# Interface mutations in a minibinder against a Myxococcota acyl carrier protein

A conserved serine, the residue on which acyl carrier proteins bear their phosphopantetheine arm, marked one end of the site on this target, an acyl carrier protein from Myxococcota. Beside it ran a hydrophobic helical face bordered by acidic side chains. All structures and binding outcomes below were computed, with no affinity measurements behind them.

Target sequence: MNREQIYNDVRTMMTETFELEPERVTLEARLYEDLELDSIDALDMVVKLQELIHRRVEERELRALRTVSDVVEMVAGTFARPAE

Starting binder sequence: GPVNYEELEEAVARIRPKFRRVKEEEDLDEEAFRAAVSALQELVIEEARRHEDPVFVSLLYDFLDSLDREAAEAAAQ

The two are predicted to dock like this:
Amino acid sequence: MNREQIYNDVRTMMTETFELEPERVTLEARLYEDLELDSIDALDMVVKLQELIHRRVEERELRALRTVSDVVEMVAGTFARPAE
Amino acid sequence: GPVNYEELEEAVARIRPKFRRVKEEEDLDEEAFRAAVSALQELVIEEARRHEDPVFVSLLYDFLDSLDREAAEAAAQ
Repeated sequence: MNREQIYNDVRTMMTETFELEPERVTLEARLYEDLELDSIDALDMVVKLQELIHRRVEERELRALRTVSDVVEMVAGTFARPAE
Repeated sequence: GPVNYEELEEAVARIRPKFRRVKEEEDLDEEAFRAAVSALQELVIEEARRHEDPVFVSLLYDFLDSLDREAAEAAAQ
């Protein structure tokens, strides 16, 4: 699964979950500063990410997420390894 | 075991209306506001005890910390 497909999947999840216009969900967009997600949106995001990758997100992974690109890279790292 | 995302989604759905009351209702007097914050805090604590997902629980505790700051700021006025 390549990064372009992963980006499309992440963008779709974010636009559907947070009712964002797809044009706003660029790789460079900052989750809180640009996309304006609040504390309750952060809870939703963790739930939807875990559903997308079929595993629990670790706290270090979550705290490293600042931009859409960071989310894409976390997902890409999951799909580059065998499922355990 | 596998992540039970439906259970977590239901937890968020239970929290959201009380969160909106605290954040969006501007007509609350001081007593009603403090009661709304207290009710939300109690709900979030209860949800944190129900779940084993450490990241979700960590976010719930961060959320509680944010509510404590808001309550402290309201009391200082």

The 77-residue binder met the target through helices 1 and 3 and nearby loops. Each variant was made from, and compared with, the best design so far, called the baseline. Residues belong to the binder unless marked as the target's.

## Variant 1

L8->M, V12->A and R16->H, all in helix 1, gave a poorer predicted binder. In the baseline, L8 touched target V47, V12 lay against target I40, L43 and D44, and R16 formed a salt bridge with target D44. The variant could not be placed reliably, so lost packing around the smaller alanine was only a possible cause.

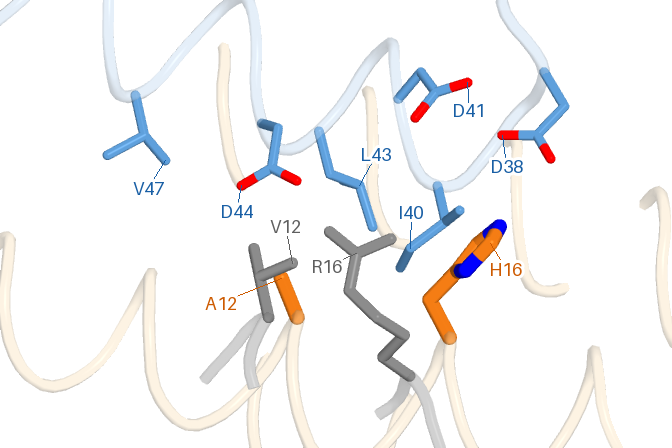
R16->H and V12->A overlaid on the baseline pose near target I40, L43 and D44, with old side chains gray, new ones orange and target residues blue. Here and below, any dashes link polar atoms that lie close in one sampled model; the text counts only contacts that most of the models share.

## Variant 2

With E9->W, D53->Y, V55->Y and F56->Y, the design was a poorer predicted binder. E9 had paired with target K48, loop residue D53 had hydrogen-bonded to target Q50, and V55 and F56 had anchored the start of helix 3. The added aromatic bulk may have crowded the interface, although its new geometry was uncertain.

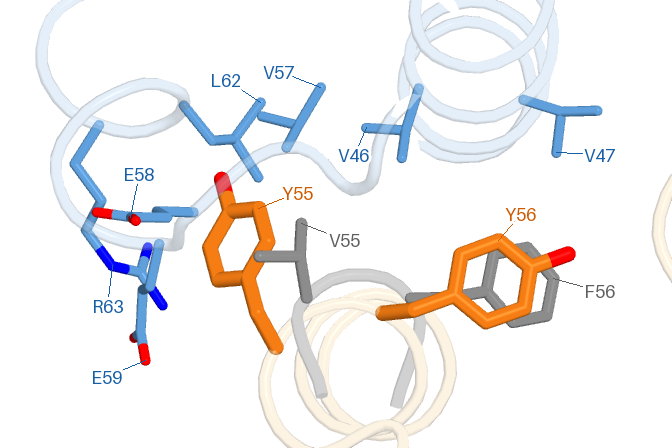
V55->Y and F56->Y overlaid on the baseline pose near target V47, V57 and E58.

## Variant 3

A poorer predicted binder resulted from Y5->Q and F56->M. These removed the rings resting on target E51 and on target L43 and V47, respectively. No dependable pose emerged, but flexible chains plausibly covered those surfaces less well.

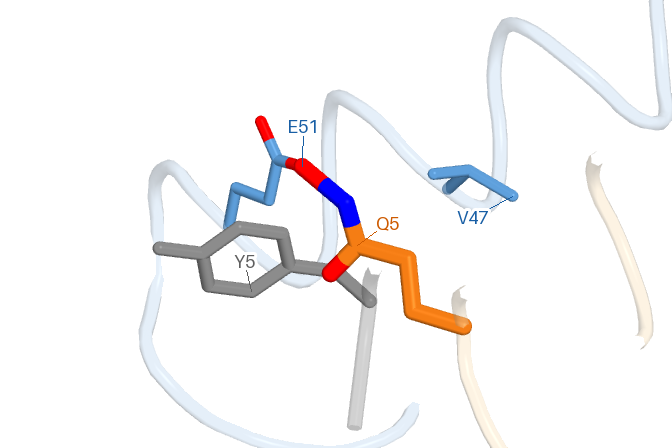
Y5->Q beside target V47 and E51.

## Variant 4

L8->V, F19->L and S58->A made a poorer predicted binder. The first two shrank side chains facing target V47 and target D38 and I40, while the third deleted a hydroxyl bonded to target E59. The new contacts were unresolved.

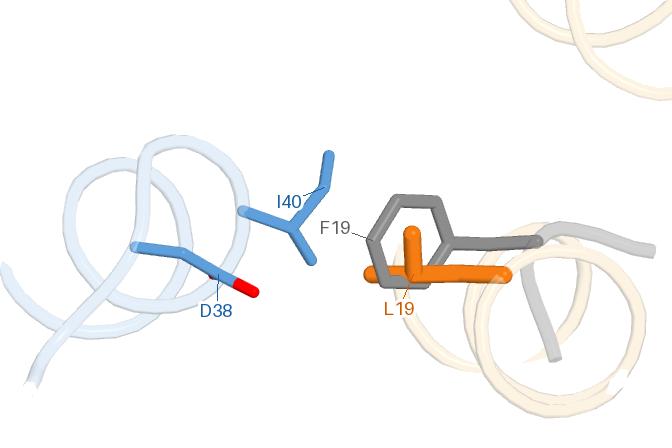
F19->L beside target D38 and I40.

## Variant 5

Combining I15->L, S58->L and D62->N produced a poorer predicted binder. I15 had touched target I40 and S58 had bonded to target E59, whereas D62 had no steady partner. Without a trustworthy pose, the cause remained open.

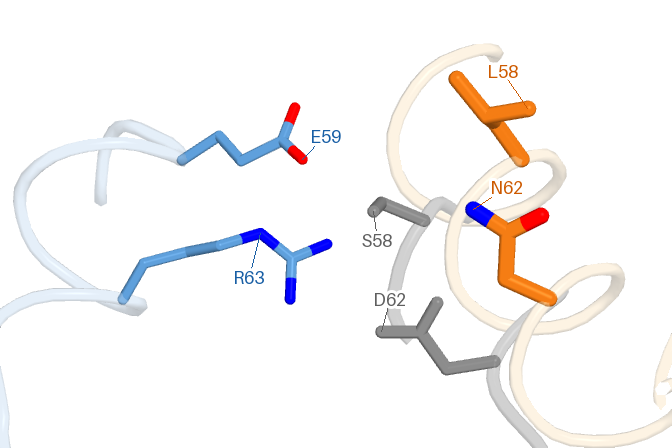
S58->L and D62->N overlaid on the baseline pose near target E59 and R63.

## Variant 6

R20->E and F63->I yielded a far better predicted binder, which became the baseline. On helix 3, I63 kept the contact with target S39 and also reached target L43. Elsewhere, K23 gained a salt bridge to target D38, F19 met target S39, and L59 met target A42. The compact isoleucine may have let the helices seat more closely, despite E20 lying near the like charge of target D38, but neither mutation was tested alone.

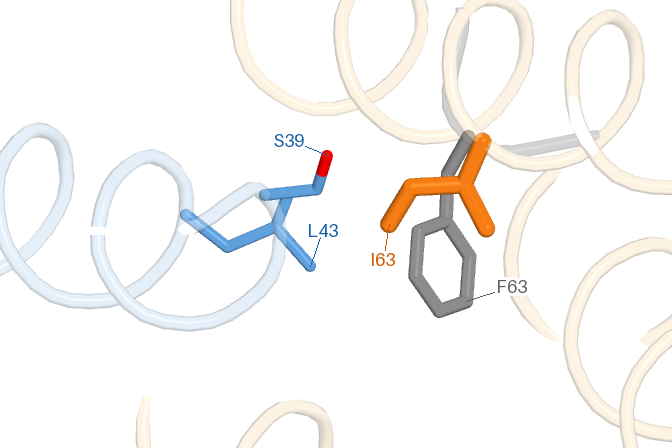
F63->I beside target S39 and L43.

## Variant 7

The variant carrying R16->K, V55->A and L60->Y was a far poorer predicted binder. R16 had bridged target D41 and D44, V55 had nestled among target V46, E58, E59 and L62, and L60 had touched target L43. Its placement was uncertain, but alanine may have left a gap and tyrosine may have been too large.

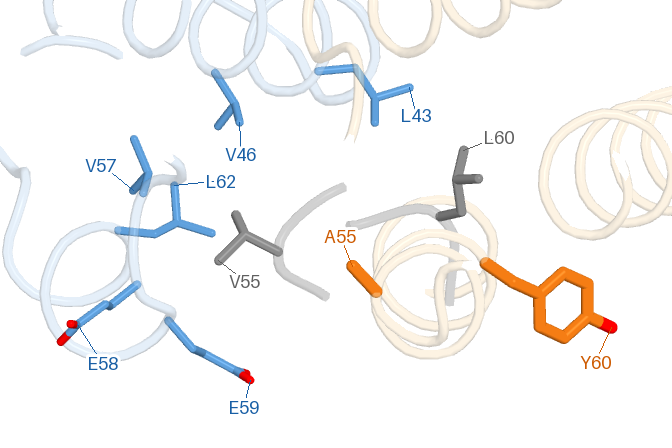
V55->A and L60->Y overlaid on the baseline pose near target L43, V46 and L62.

## Variant 8

E9->D, R16->G, F19->W and S58->D led to a much poorer predicted binder, with no reliable binding mode. Glycine removed the arginine's salt bridges and could have loosened helix 1. Aspartate replaced a serine bonded to target E59 and R63, possibly repelling the glutamate.

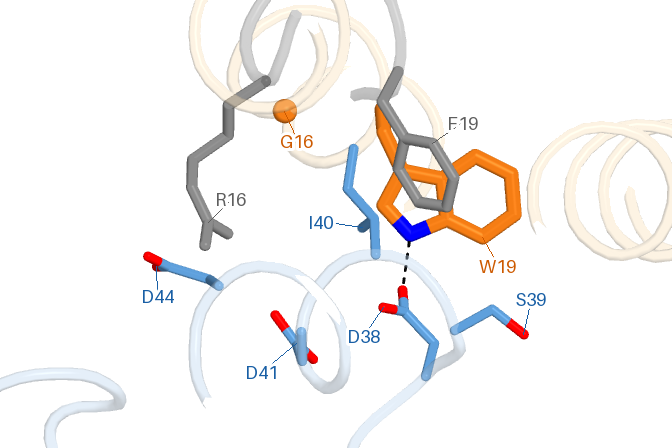
F19->W and R16->G near target D38, I40, D41 and D44.

## Variant 9

A far poorer predicted binder came from R16->L, F19->V, D53->Q and F56->Y. Leucine could not pair with target D41 and D44 as arginine had, valine offered target I40 less surface, and tyrosine added a hydroxyl at a hydrophobic contact. These remained possible explanations because the complex was poorly defined.

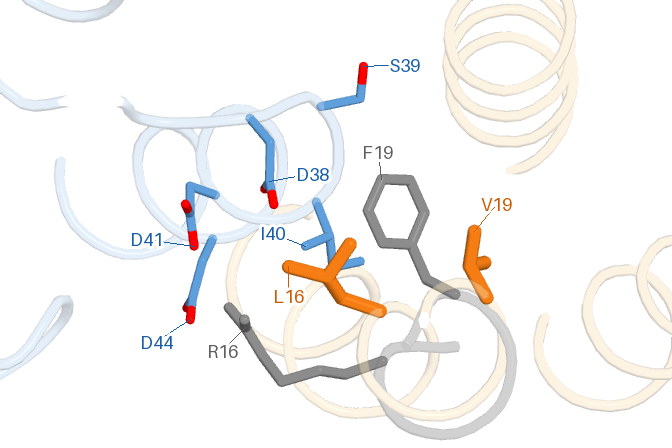
R16->L and F19->V overlaid on the baseline pose near target I40, D41 and D44.

## Variant 10

Together, D53->W and F56->V made a far poorer predicted binder that lacked a credible pose. A bulky ring replaced the hydrogen-bond partner of target Q50, and valine was probably too short to span target L43 and V47 as F56 had.

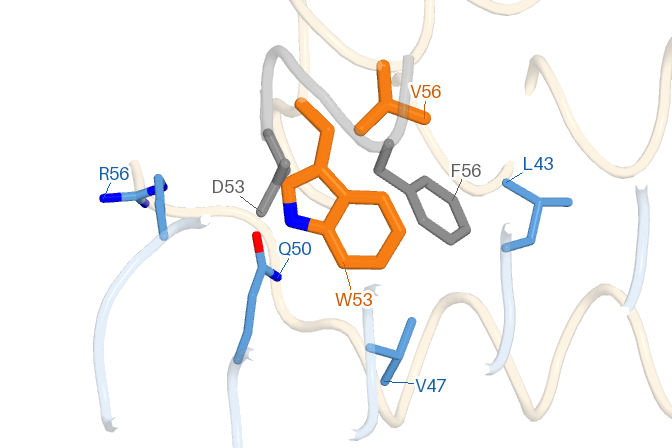
F56->V and D53->W overlaid on the baseline pose near target L43, V47 and Q50.

## Variant 11

G1->S and K23->D left a comparable predicted binder and were not retained. S1 still hydrogen-bonded to target R56, and P2 added a backbone bond to it. D23 exchanged a salt bridge with target D38 for a like-charge approach. The effects may have cancelled, or each may have been small.

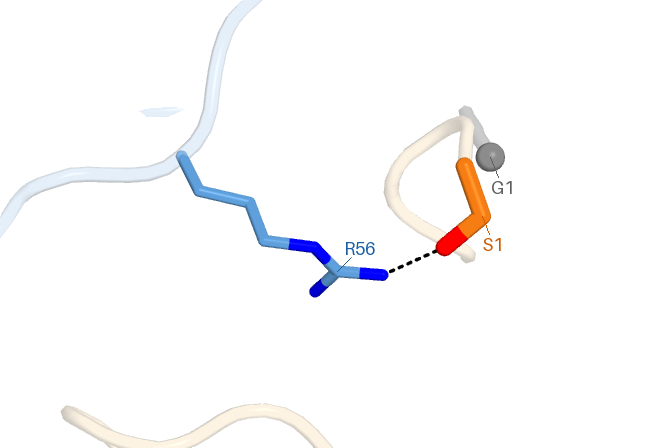
G1->S beside target R56.

## Variant 12

E52->D, D53->N and S66->D gave a better predicted binder and were carried forward. Whereas E52 had no steady partner, D52 engaged target R56 through a salt bridge and a backbone hydrogen bond. N53 preserved the bond to target Q50, and position 66 stayed free. The new loop anchor plausibly outweighed the lost contacts of G1, V12 and F19 with target R56, I40 and S39, respectively.

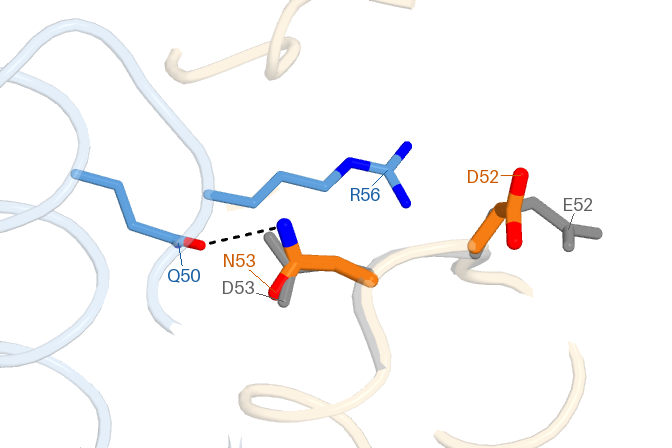
D53->N and E52->D beside target Q50 and R56.

## Variant 13

After V3->Y, L8->V, V12->K and I63->T, the design was a far poorer predicted binder. V12 had sat against target L43 and D44, and I63 against target S39. Partly burying a charge and a hydroxyl there may have been costly, though the variant could not be positioned with confidence.

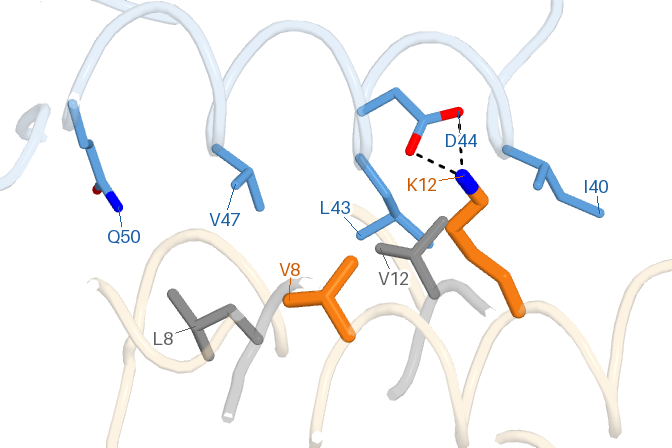
V12->K and L8->V near target L43, D44 and V47.

## Variant 14

A better predicted binder, and a new baseline, followed from E6->R, L8->Q, I45->R and S58->L. Q8 stayed against target V47 while adding a hydrogen bond to target Q50, suiting this boundary between nonpolar and polar surface. L58 traded hydrogen bonds with target E59 and R63 for packing against that glutamate. Positions 6 and 45 made no steady contact before or after.

Elsewhere, N53, I63 and D66 gained contacts with target R56, L43 and S39, respectively. V3 left target Q50 and R56, and D62 lost a salt bridge to target R63. No single mutation could be credited.

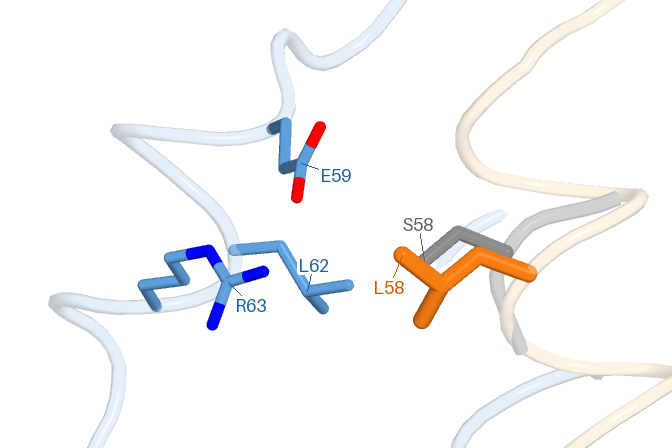
S58->L near target E59, L62 and R63.

## Variant 15

I15->L, A39->E and D62->N resulted in a poorer predicted binder. L15 still touched target I40, position 39 remained off the interface, and N62 lost a glancing contact with target S39. D52 lost its backbone bond to target R56, but V3 gained packing on target R55 and R56, and Y5 bonded to the backbone of target Q50. These mixed changes did not clearly explain the decline.

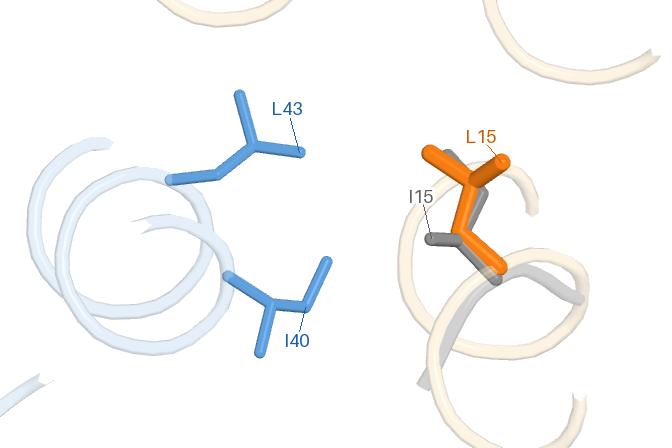
I15->L beside target I40 and L43.

## Variant 16

With Y5->S, E9->I and I63->G came a far poorer predicted binder of uncertain orientation. Y5 had covered target Q50 and E51, and I63 had covered target S39, I40 and L43. Truncating both probably outweighed any relief from removing the charge of E9 near target E51.

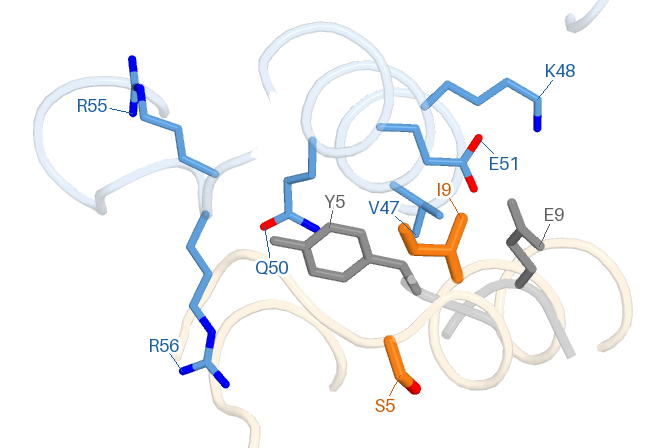
Y5->S and E9->I overlaid on the baseline pose near target K48, Q50 and E51.

## Variant 17

V3->L, L58->F, L60->K and I63->V produced a much poorer predicted binder. Lysine put a charge where L60 had met target L43, and valine shortened another partner of that leucine. Either could have hurt, as could the larger residues at 3 and 58, but no settled pose was available to distinguish them.

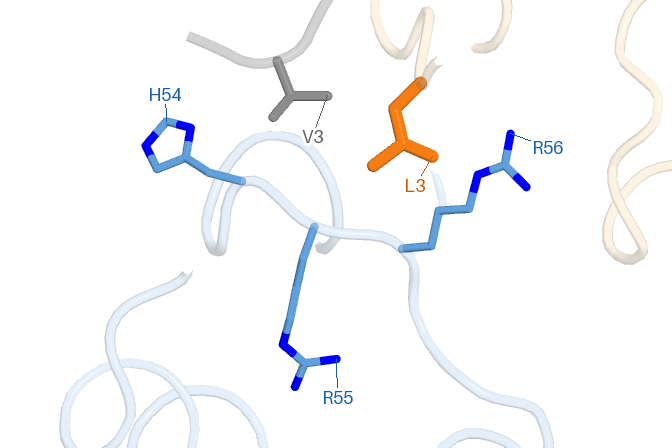
V3->L overlaid on the baseline pose near target H54, R55 and R56.

## Variant 18

V3->A, R16->H, F19->W and L59->M gave a roughly equivalent predicted binder, so the baseline stood. H16 hydrogen-bonded to target D44 in place of the arginine's salt bridges and packing. W19 kept target I40 and added packing and a hydrogen bond with target D38, perhaps compensating. M59 matched the leucine's contacts with target A42, L43, V46 and L62, and A3 gave up only marginal ones.

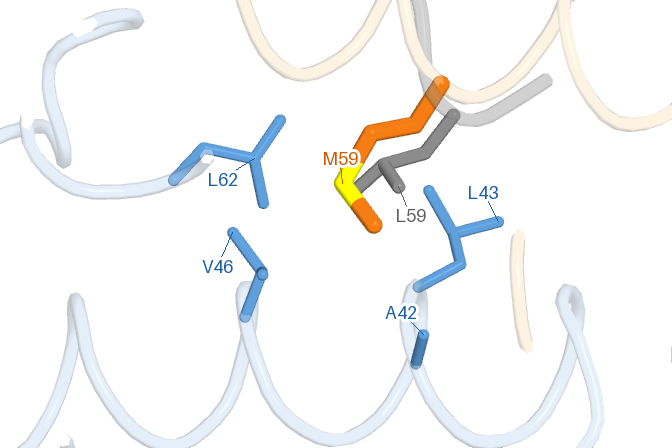
L59->M among target A42, L43, V46 and L62.

## The final design and the target's preferences

Variant 14 was the best overall and a far better predicted binder than the start. It carried R20->E and F63->I, then E52->D, D53->N and S66->D, and finally E6->R, L8->Q, I45->R and S58->L.

Final sequence: GPVNYREQEEAVARIRPKFERVKEEEDLDEEAFRAAVSALQELVREEARRHDNPVFVLLLYDILDDLDREAAEAAAQ

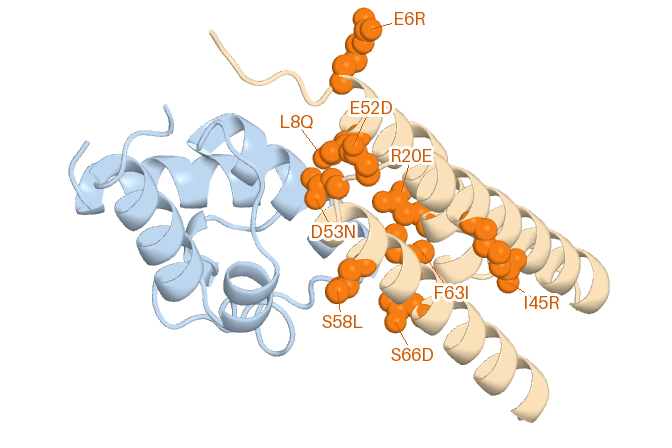
The final complex, with the target pale blue, the binder pale orange and side chains differing from the start as orange spheres.

Because mutations always came in groups, preferences at single positions were inferences. The predictions favored a hydrophobic core around target L43, V46 and V47, built from V12, V55, F56, L59, L60 and I63, with I15 and an aromatic residue at 19 covering target I40. Methionine appeared tolerable at 59.

Around that core, they favored matched polar partners: arginine at 16 for target D41 and D44 (or histidine in the company of W19), aspartate at 52 for target R56, and amides at 8 and 53 for target Q50. They disfavored variants that replaced Y5 or F56, shrank V12, V55 or I63, put a large ring at 53, or introduced lysine at 12 or 60.